# Nanobody designs against a clostridial iron-sulfur cluster assembly accessory protein

A phenylalanine on a loop, with nanobody side chains gathered around its ring, was the most distinctive residue of the site studied here. It belonged to the target, an iron-sulfur cluster assembly accessory protein from Clostridia, or possibly one domain of that protein. Every structure and binding outcome described here was computed, and none was measured.

Target sequence: MEFTFDEKAKNALNELIENSSEEYVRIKVFYGCGRPAYDLYPDFKSDEDEEVIISGIKFVVNKKDVRACNKLEIKYDKEVFNKGFYIRDLD

Starting nanobody: DVQLQESGGGSVQAGGSLTLSCTASGLTFSMYVMGWYRQAPGKERELIATINGVGYTYYKDSVQGRFIITRDNTGDNTKSTVTLQMNRLKPEDTAVYYCNTGDLQTQEQTWGQGTRVTVSS

This is the structural model for those sequences.
Amino acid sequence: MEFTFDEKAKNALNELIENSSEEYVRIKVFYGCGRPAYDLYPDFKSDEDEEVIISGIKFVVNKKDVRACNKLEIKYDKEVFNKGFYIRDLD
Amino acid sequence: DVQLQESGGGSVQAGGSLTLSCTASGLTFSMYVMGWYRQAPGKERELIATINGVGYTYYKDSVQGRFIITRDNTGDNTKSTVTLQMNRLKPEDTAVYYCNTGDLQTQEQTWGQGTRVTVSS
């Protein structure tokens, strides 16, 4: 799992975690018609998760979803509807 | 096309409560975030709360602890209702409140018409 993000996104991810009681950023995969969609939010790690640490940020993904999270770009723009985050699949 | 129907606005004295409701219909899939924005006179529109398809909620700091966003989990993939419970209202909460949906797959957004909330001191 390779997640890339610029300094704006890194700072926003750190702020998201600092303002929560959880220490992991969950990448959530939604399946439907067409390509998967992605969201992120603070969460805890369980035995069903795979962890990766990138630039000091701890991410968790459910083991069933690891194949959908091969190469992701995490972007931040404070005017985007989803608390400023959007995720693009680069694979 | 996605359709939004908002309700619940009005006038209340400071310290009071109001409930806003928004029903989204015409959605063809369940991968969306729903939320509320507000715009006070002479100010830019700001995001105040969101809820995603698994129930994770996000709040702007100025409303955290006072506002509660909830989502109707009994709807199907083509219809969803969110509710914003606004407690301990302040005159600073006076604004037009807009429901919003965002598609996590396409990033396309749909906006409600807005509902006016007035909080008098």

Residues were numbered sequentially along each chain, not by an antibody scheme. That loop residue, target Phe81, initially met the binder's Val33 in CDR1 and its Leu104, Gln107 and Gln109 in CDR3. The binder also covered a strand surface bearing target Phe30, Ala37, Asp39 and Tyr41, and reached the target loop from Tyr31 to Arg35. Each design was made by swapping residues in the template, meaning the best design up to that point. All swaps were in the binder.

1. The first design combined M31F, N100H and D103N. Binder Met31 had rested against target Phe30 and Ala37, while binder Asn100 and Asp103 only grazed target Phe81. Predicted binding was improved, and this design became the template. Binder Phe31 kept the methionine's partners and added target Tyr31 and Gly32, plausibly because a flat ring can lie close to a glycine-containing loop. Binder His100 settled against target Phe81, while Asn103 stayed marginal. Either new ring could have contributed.

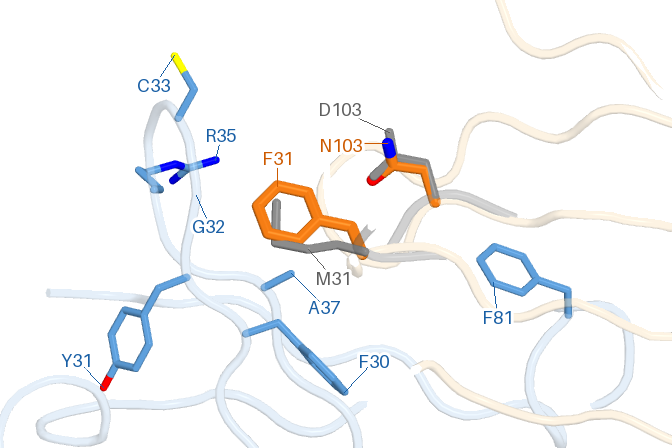
M31F and D103N are shown with old side chains in gray, new ones in orange, and target residues, including Phe30, Tyr31, Gly32 and Phe81, in blue. Each close-up shows one of several predicted models, with close polar atoms joined by dashes; the text goes by what most predictions agree on, which may be fewer bonds.

2. G53S and Y58W altered CDR2, where binder Gly53 had brushed target Phe30 and binder Tyr58 had lain against target Lys83. The pair came out ahead in the prediction and was carried into the template. Both positions kept the same contacts, and binder Phe29 lost its hold on target Gly32 and Cys33. The broader tryptophan may have covered the lysine's hydrocarbon stem better, but the contacts did not explain the gain.

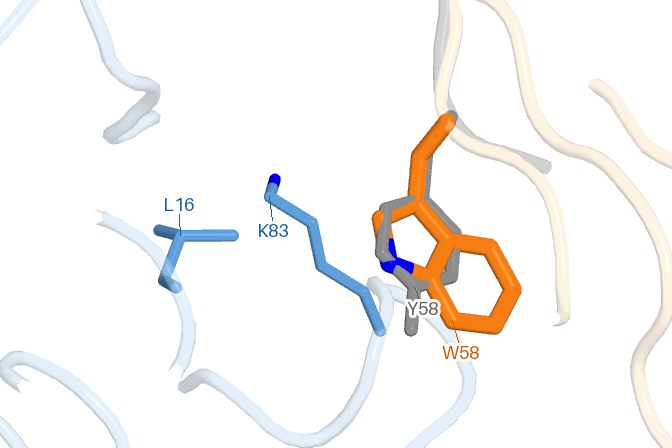
Y58W is shown with target Leu16 and Lys83.

3. F31V and Q107I replaced the binder ring that spanned target Phe30, Tyr31, Gly32 and Ala37, and the glutamine that touched target Phe81 and Tyr86. Predicted binding was reduced, so the template was kept. The valine reached only target Phe30 and Ala37, and the isoleucine only Tyr86. Each shorter, branched side chain had given up a target loop, and either loss could have mattered.

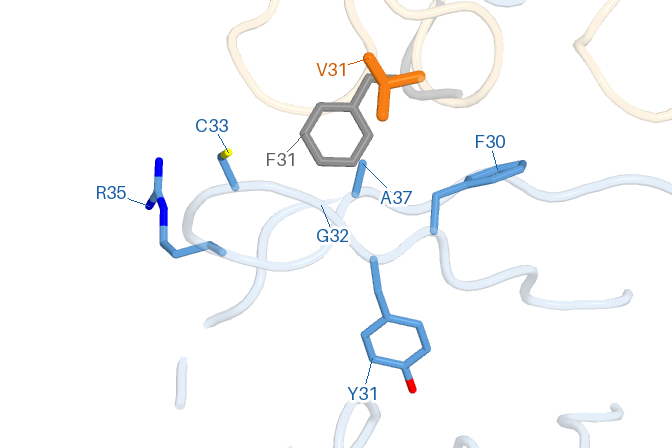
F31V is shown with target Phe30, Tyr31, Gly32 and Ala37.

4. Y56F was paired with G102M. In the template, binder Tyr56 contacted target Tyr41, Pro42 and Lys83, and binder Gly102 lay just within reach of target Phe81. The pair was computed to be strongly unfavorable and was dropped. Binder Phe56 retained the tyrosine's partners. Binder Met102 pressed against target Phe81, but Gln107 and Gln109 of the same CDR lost that ring, suggesting that the added side chain had displaced its neighbors.

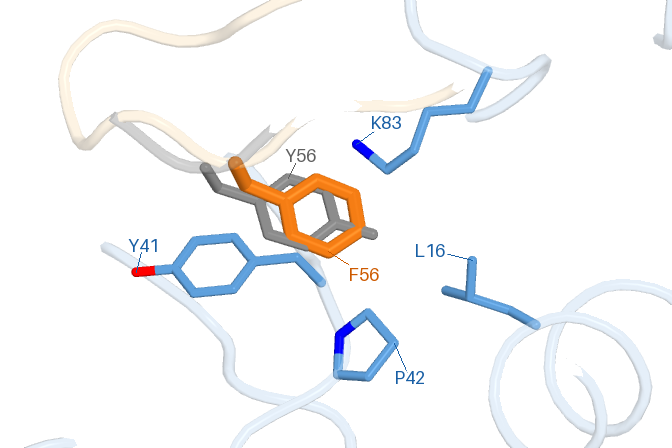
Y56F is shown with target Tyr41, Pro42 and Lys83.

5. F29W and F31Y enlarged two CDR1 rings. Binder Phe29 had no lasting partner, whereas binder Phe31 covered target Phe30, Tyr31, Gly32 and Ala37. Predicted binding was essentially unchanged, and the template stayed. The tryptophan found no partner either. The tyrosine preserved the packing and added hydrogen bonds to the backbone of target Tyr31, Gly32 and Cys33. Those bonds may only have repaid the cost of stripping water from the polar groups.

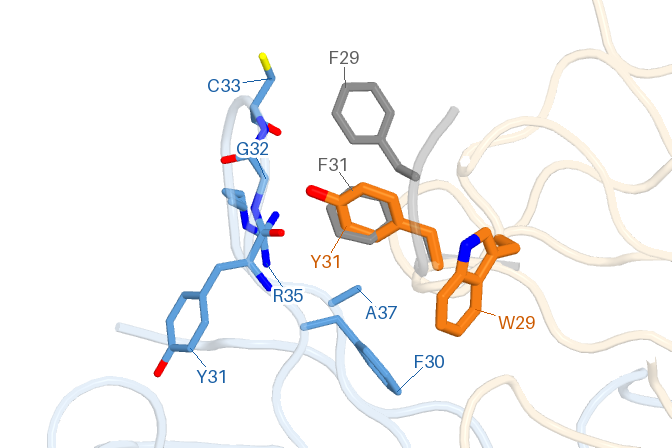
F31Y and F29W are shown with target Phe30, Tyr31, Gly32 and Cys33.

6. G102N and L104R changed CDR3, where binder Gly102 skimmed target Phe81 and binder Leu104 sat among target Phe30, Asp39 and Asn82. The design came out far behind in the prediction and was discarded. It could not be placed reliably on the target, so its contacts were unknown. Although arginine can pair with aspartate, its length and charge may have suited the leucine's space poorly, or the asparagine may have crowded the loop.

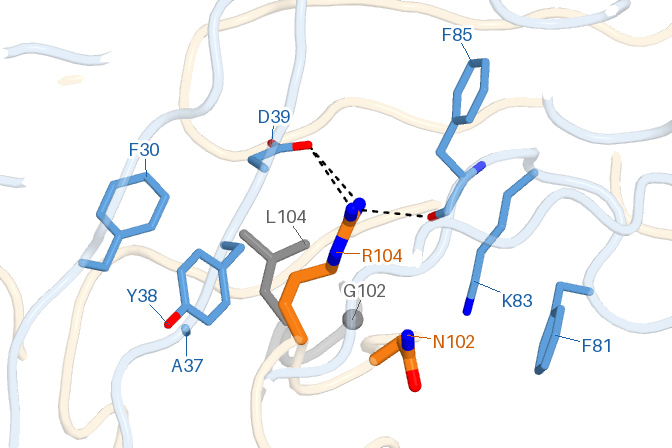
L104R and G102N are shown with target Phe30, Asp39 and Phe81.

7. V33L, T50K and Y56R came together. Binder Val33 had leaned on target Phe81, binder Thr50 had scarcely reached it, and binder Tyr56 had met target Tyr41, Pro42 and Lys83. Predicted binding was sharply reduced, and the swaps were not kept. No dependable model of the complex emerged. Two new positive charges near target Lys83 were one possible cause, and crowding by the larger leucine was another.

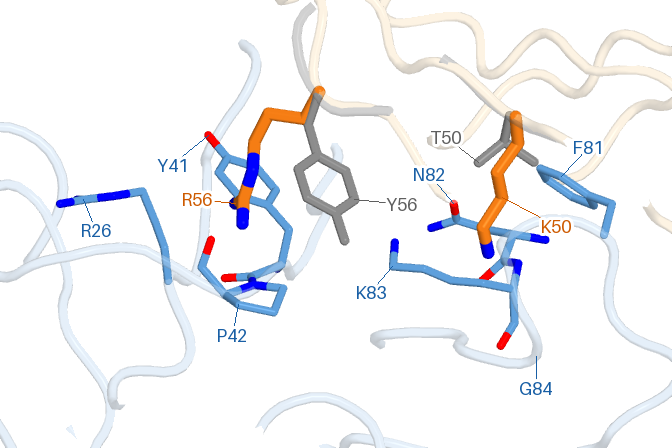
Y56R and T50K, laid onto the template's pose, are shown with target Tyr41, Pro42, Phe81 and Lys83.

8. N52Y and L104S involved the binder residues around target Asp39. The asparagine had formed a hydrogen bond to it, and the leucine had touched it along with target Phe30 and Asn82. These swaps were expected to hurt greatly, and the template stood. The binding geometry became uncertain. Trading a compact amide for a bulky ring probably sacrificed the bond, while serine offered much less nonpolar surface, but the two effects could not be separated.

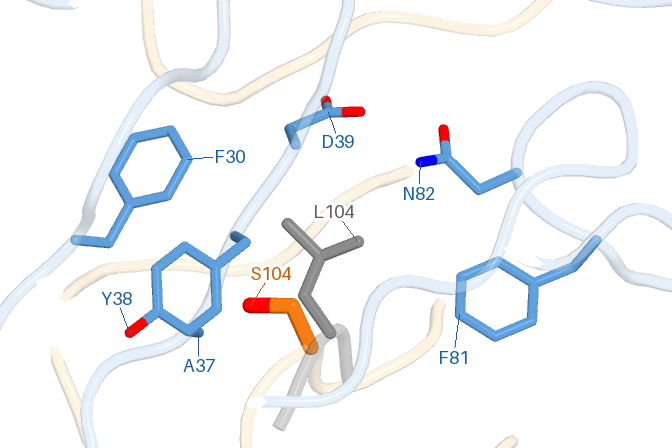
L104S, laid onto the template's pose, is shown with target Phe30, Asp39 and Asn82.

9. F31P replaced the binder ring lying along target Phe30 to Gly32 and Ala37, while W58Y restored the original residue beside target Lys83. The combination was computed to be unfavorable and was set aside. Proline, like valine before it, lost target Tyr31 and Gly32, and binder Leu104 shifted from target Phe30 to Phe81. Binder Tyr58 touched target Leu16 as well as Lys83, which apparently did not make up for the losses.

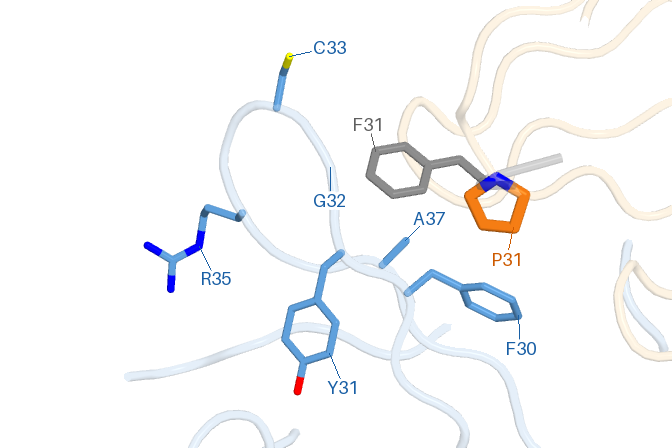
F31P is shown with target Phe30, Tyr31, Gly32 and Ala37.

10. N52Y and S53V changed adjacent CDR2 residues, the first hydrogen-bonded to target Asp39 and the second in faint contact with target Phe30. The design fell far behind the template in the prediction and was dropped. Its position on the target was unresolved. Both designs carrying binder Tyr52 had now behaved this way, which suggested a need for the small polar asparagine, although neither tested that swap alone.

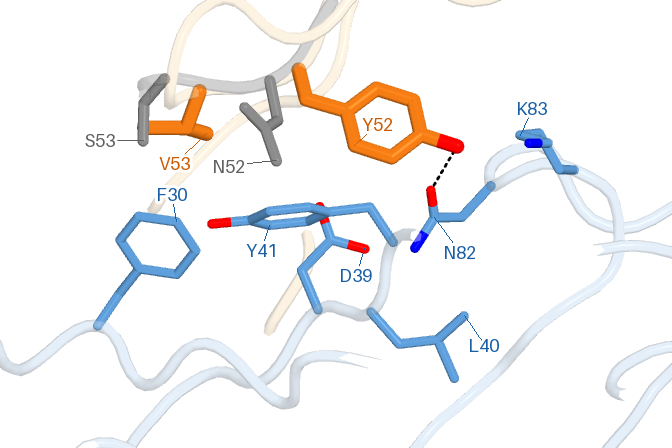
N52Y and S53V are shown with target Phe30, Asp39 and Tyr41.

11. S30T was combined with Y56N. Binder Ser30 had lightly touched target Phe30, and binder Tyr56 had rested on target Tyr41, Pro42 and Lys83. The prediction came out about level, so the template remained. Binder Asn56 kept only target Tyr41, binder Thr30 grazed target Phe30 and Tyr31, and binder Val54 gained target Lys28. The ring at binder position 56 therefore seemed dispensable, unless the gains elsewhere had masked its loss.

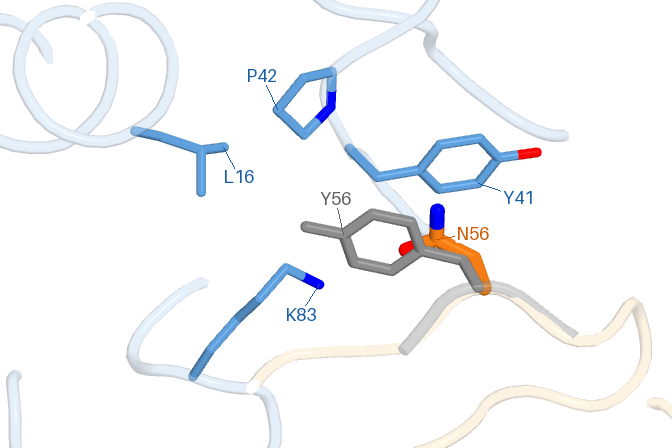
Y56N is shown with target Tyr41, Pro42 and Lys83.

12. S30G, F31I and W58Y replaced the binder's serine at the edge of target Phe30, its phenylalanine across target Phe30 to Gly32 and Ala37, and its tryptophan on target Lys83. Predicted binding was greatly reduced, and none was adopted. Binder Gly30 and Tyr58 kept their predecessors' contacts, but Ile31 held only target Phe30. Lost coverage of the target loop was a likely cost, perhaps compounded by glycine making CDR1 more flexible.

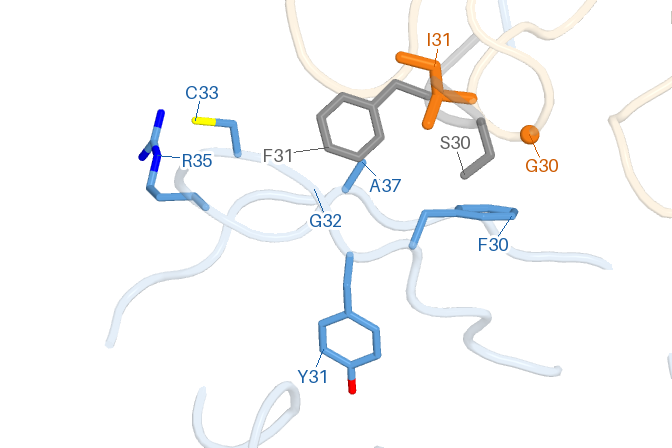
F31I and S30G are shown with target Phe30, Tyr31, Gly32 and Ala37.

13. W58Y was next joined by Q105F. Binder Trp58 had covered target Lys83, and binder Gln105 had hydrogen-bonded to the backbone of target Cys33 and Arg35. The design came out behind in the prediction and was not retained. Binder Phe105 spread over target Phe30, Tyr31, Gly32, Pro36 and Ala37, but the hydrogen bonds vanished and binder Phe31 lost target Tyr31, Gly32 and Ala37. The two binder rings appeared to compete for one surface.

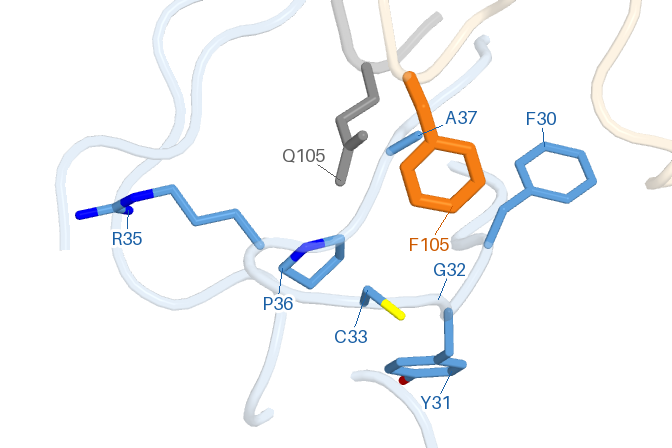
Q105F is shown with target Phe30, Tyr31, Cys33, Arg35 and Pro36.

14. F31V and W58R exchanged the binder rings that lay against the target's Tyr31 loop and its Lys83, respectively. The pair was computed to be highly unfavorable, leaving the template in place. No trustworthy arrangement of the two proteins was found. Because F31V had accompanied a milder decline in design 3, suspicion fell on the arginine, which would have brought a positive charge beside the target lysine.

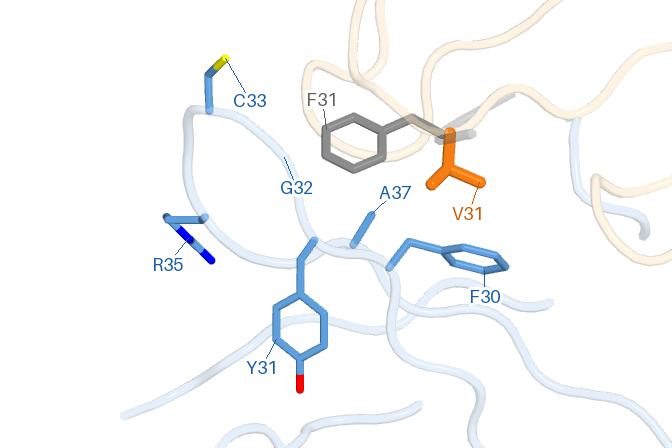
F31V is shown with target Phe30, Tyr31, Gly32 and Ala37.

15. F31I and W58Y repeated design 12 with binder Ser30 left intact. The old phenylalanine had touched target Phe30 to Gly32 and Ala37, and the old tryptophan target Lys83. The swaps were expected to hurt and were not carried forward. Binder Ile31 reached only target Ala37, binder Tyr58 stayed on target Lys83, and binder Leu104 lost target Asn82. The decline was smaller than in design 12, implying that S30G had imposed its own cost in that setting.

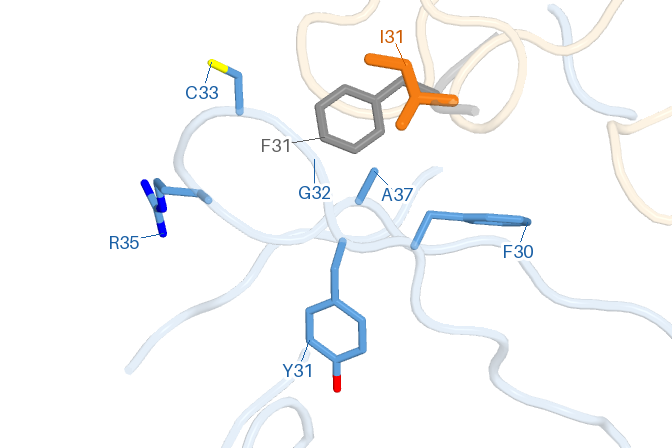
F31I is shown with target Phe30, Tyr31, Gly32 and Ala37.

16. F31L, V33T and V54A altered three nonpolar binder residues. The phenylalanine had covered the target's Tyr31 loop, Val33 had met target Phe81, and Val54 had bridged target Phe30 and Tyr41. Predicted binding was much reduced, and the template was kept. The leucine and threonine made only glancing contacts, and the alanine lost target Tyr41. Packing had loosened in several places at once, which probably accounted for the size of the decline.

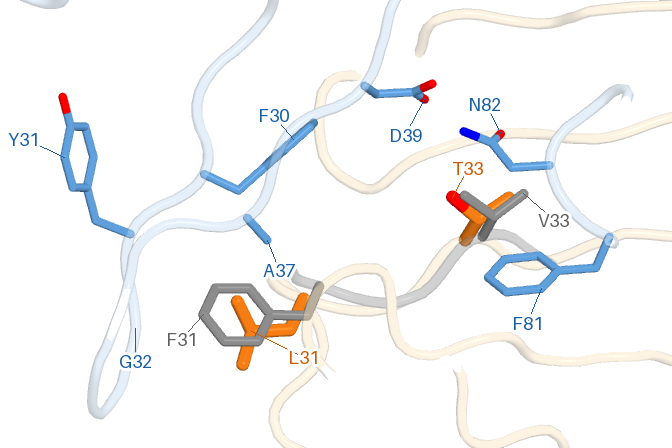
F31L and V33T are shown with target Phe30, Tyr31, Asp39 and Phe81.

17. G102S and Q107L changed the binder glycine that skirted target Phe81 and the glutamine that contacted target Phe81 and Tyr86. The design finished far behind in the prediction and was discarded. Binder Ser102 and framework Tyr37 now touched target Phe81, while binder Leu107 kept only target Tyr86 and binder Leu104 lost target Asn82. As in design 4, a side chain at position 102 may have disturbed the fit of CDR3, though Q107L could have shared the blame.

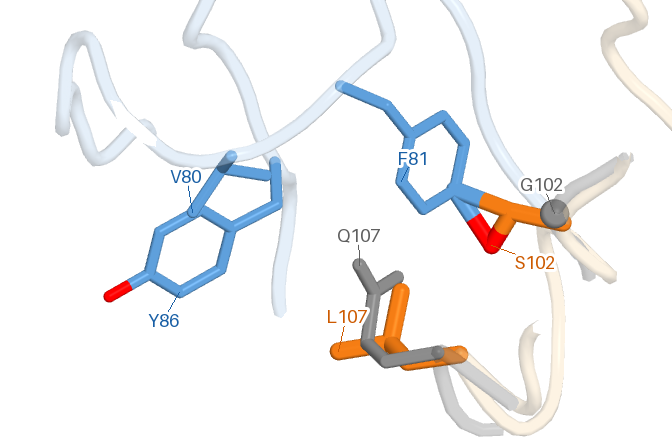
Q107L and G102S are shown with target Val80, Phe81 and Tyr86.

18. Y56F was paired with Q109E. Binder Tyr56 had lain against target Tyr41, Pro42 and Lys83, and binder Gln109 against target Phe81. The pair was computed to be favorable, and this design became the template. Both new residues kept those partners, and binder Phe29 regained target Gly32 and Cys33, although framework Glu44 came near the similarly charged target Glu79. The unchanged contacts at the swapped positions left the cause unclear. The result did point to G102M as the likelier liability in design 4.

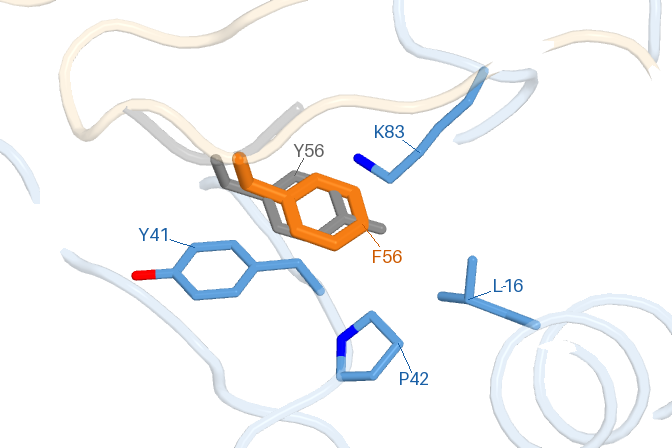
Y56F is shown with target Tyr41, Pro42 and Lys83.

19. F29K, S30F and Q107T were made in the new template. There, binder Phe29 touched target Gly32 and Cys33, binder Ser30 rested on target Phe30, and binder Gln107 met target Phe81 and Tyr86. Predicted binding was reduced, and the template stood. The lysine had no stable partner, the new phenylalanine reached only the residue that serine already had, and the threonine merely brushed target Phe81. Weaker packing on both target loops was the likely explanation.

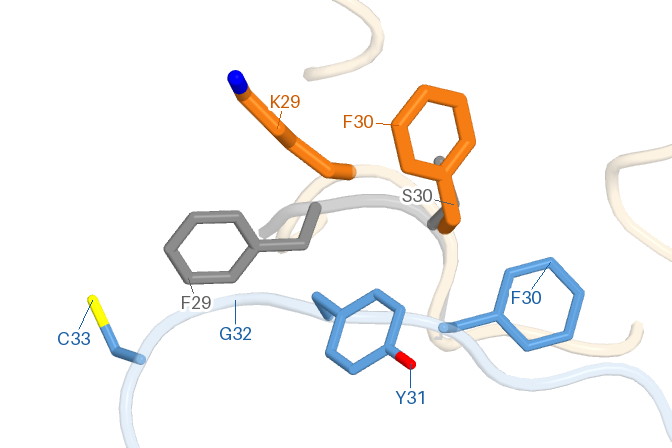
F29K and S30F are shown with target Phe30, Tyr31, Gly32 and Cys33.

Design 18 was the best overall and came out far ahead of the starting nanobody in the prediction, with a confidently modelled interface. It carried M31F, G53S, Y56F, Y58W, N100H, D103N and Q109E.

Final nanobody: DVQLQESGGGSVQAGGSLTLSCTASGLTFSFYVMGWYRQAPGKERELIATINSVGFTWYKDSVQGRFIITRDNTGDNTKSTVTLQMNRLKPEDTAVYYCHTGNLQTQEETWGQGTRVTVSS

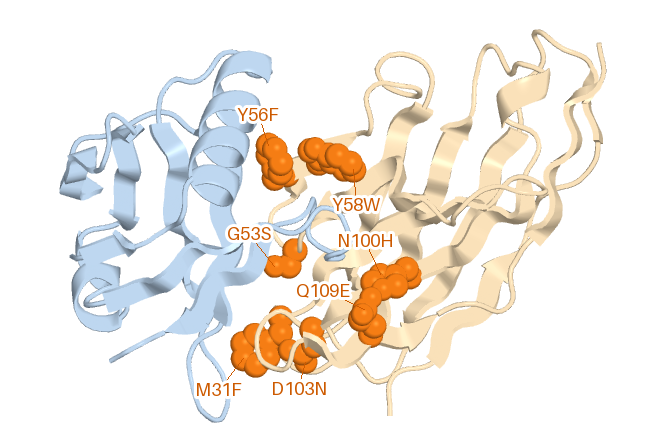
The whole final complex is shown with the target in pale blue, the binder in pale orange, and side chains that differ from the start as orange spheres.

Because swaps were always made in groups, the preferences of single positions had to be inferred. The predictions most consistently favored an aromatic ring at binder position 31, spanning target Phe30, Tyr31, Gly32 and Ala37. Phenylalanine or tyrosine served, whereas every design with valine, isoleucine, leucine or proline there fell behind. Beside that ring, they favored binder Gln105 bonding to the target backbone over a second, competing ring.

On the target's strand surface, the predictions favored keeping binder Asn52 as a compact polar partner for target Asp39, with nonpolar Val54 and Leu104 of the binder against target Phe30. Near target Lys83 they favored designs with binder Trp58, while binder position 56 accepted tyrosine, phenylalanine or asparagine. Around target Phe81 they favored the binder's Val33, His100, Gln107 and Glu109, with glycine left at position 102. The changes to avoid, on this computed evidence, were any side chain at binder position 102, a bulky residue at 52, a shorter branched one at 107, loss of the ring at 31, and positive charge facing target Lys83.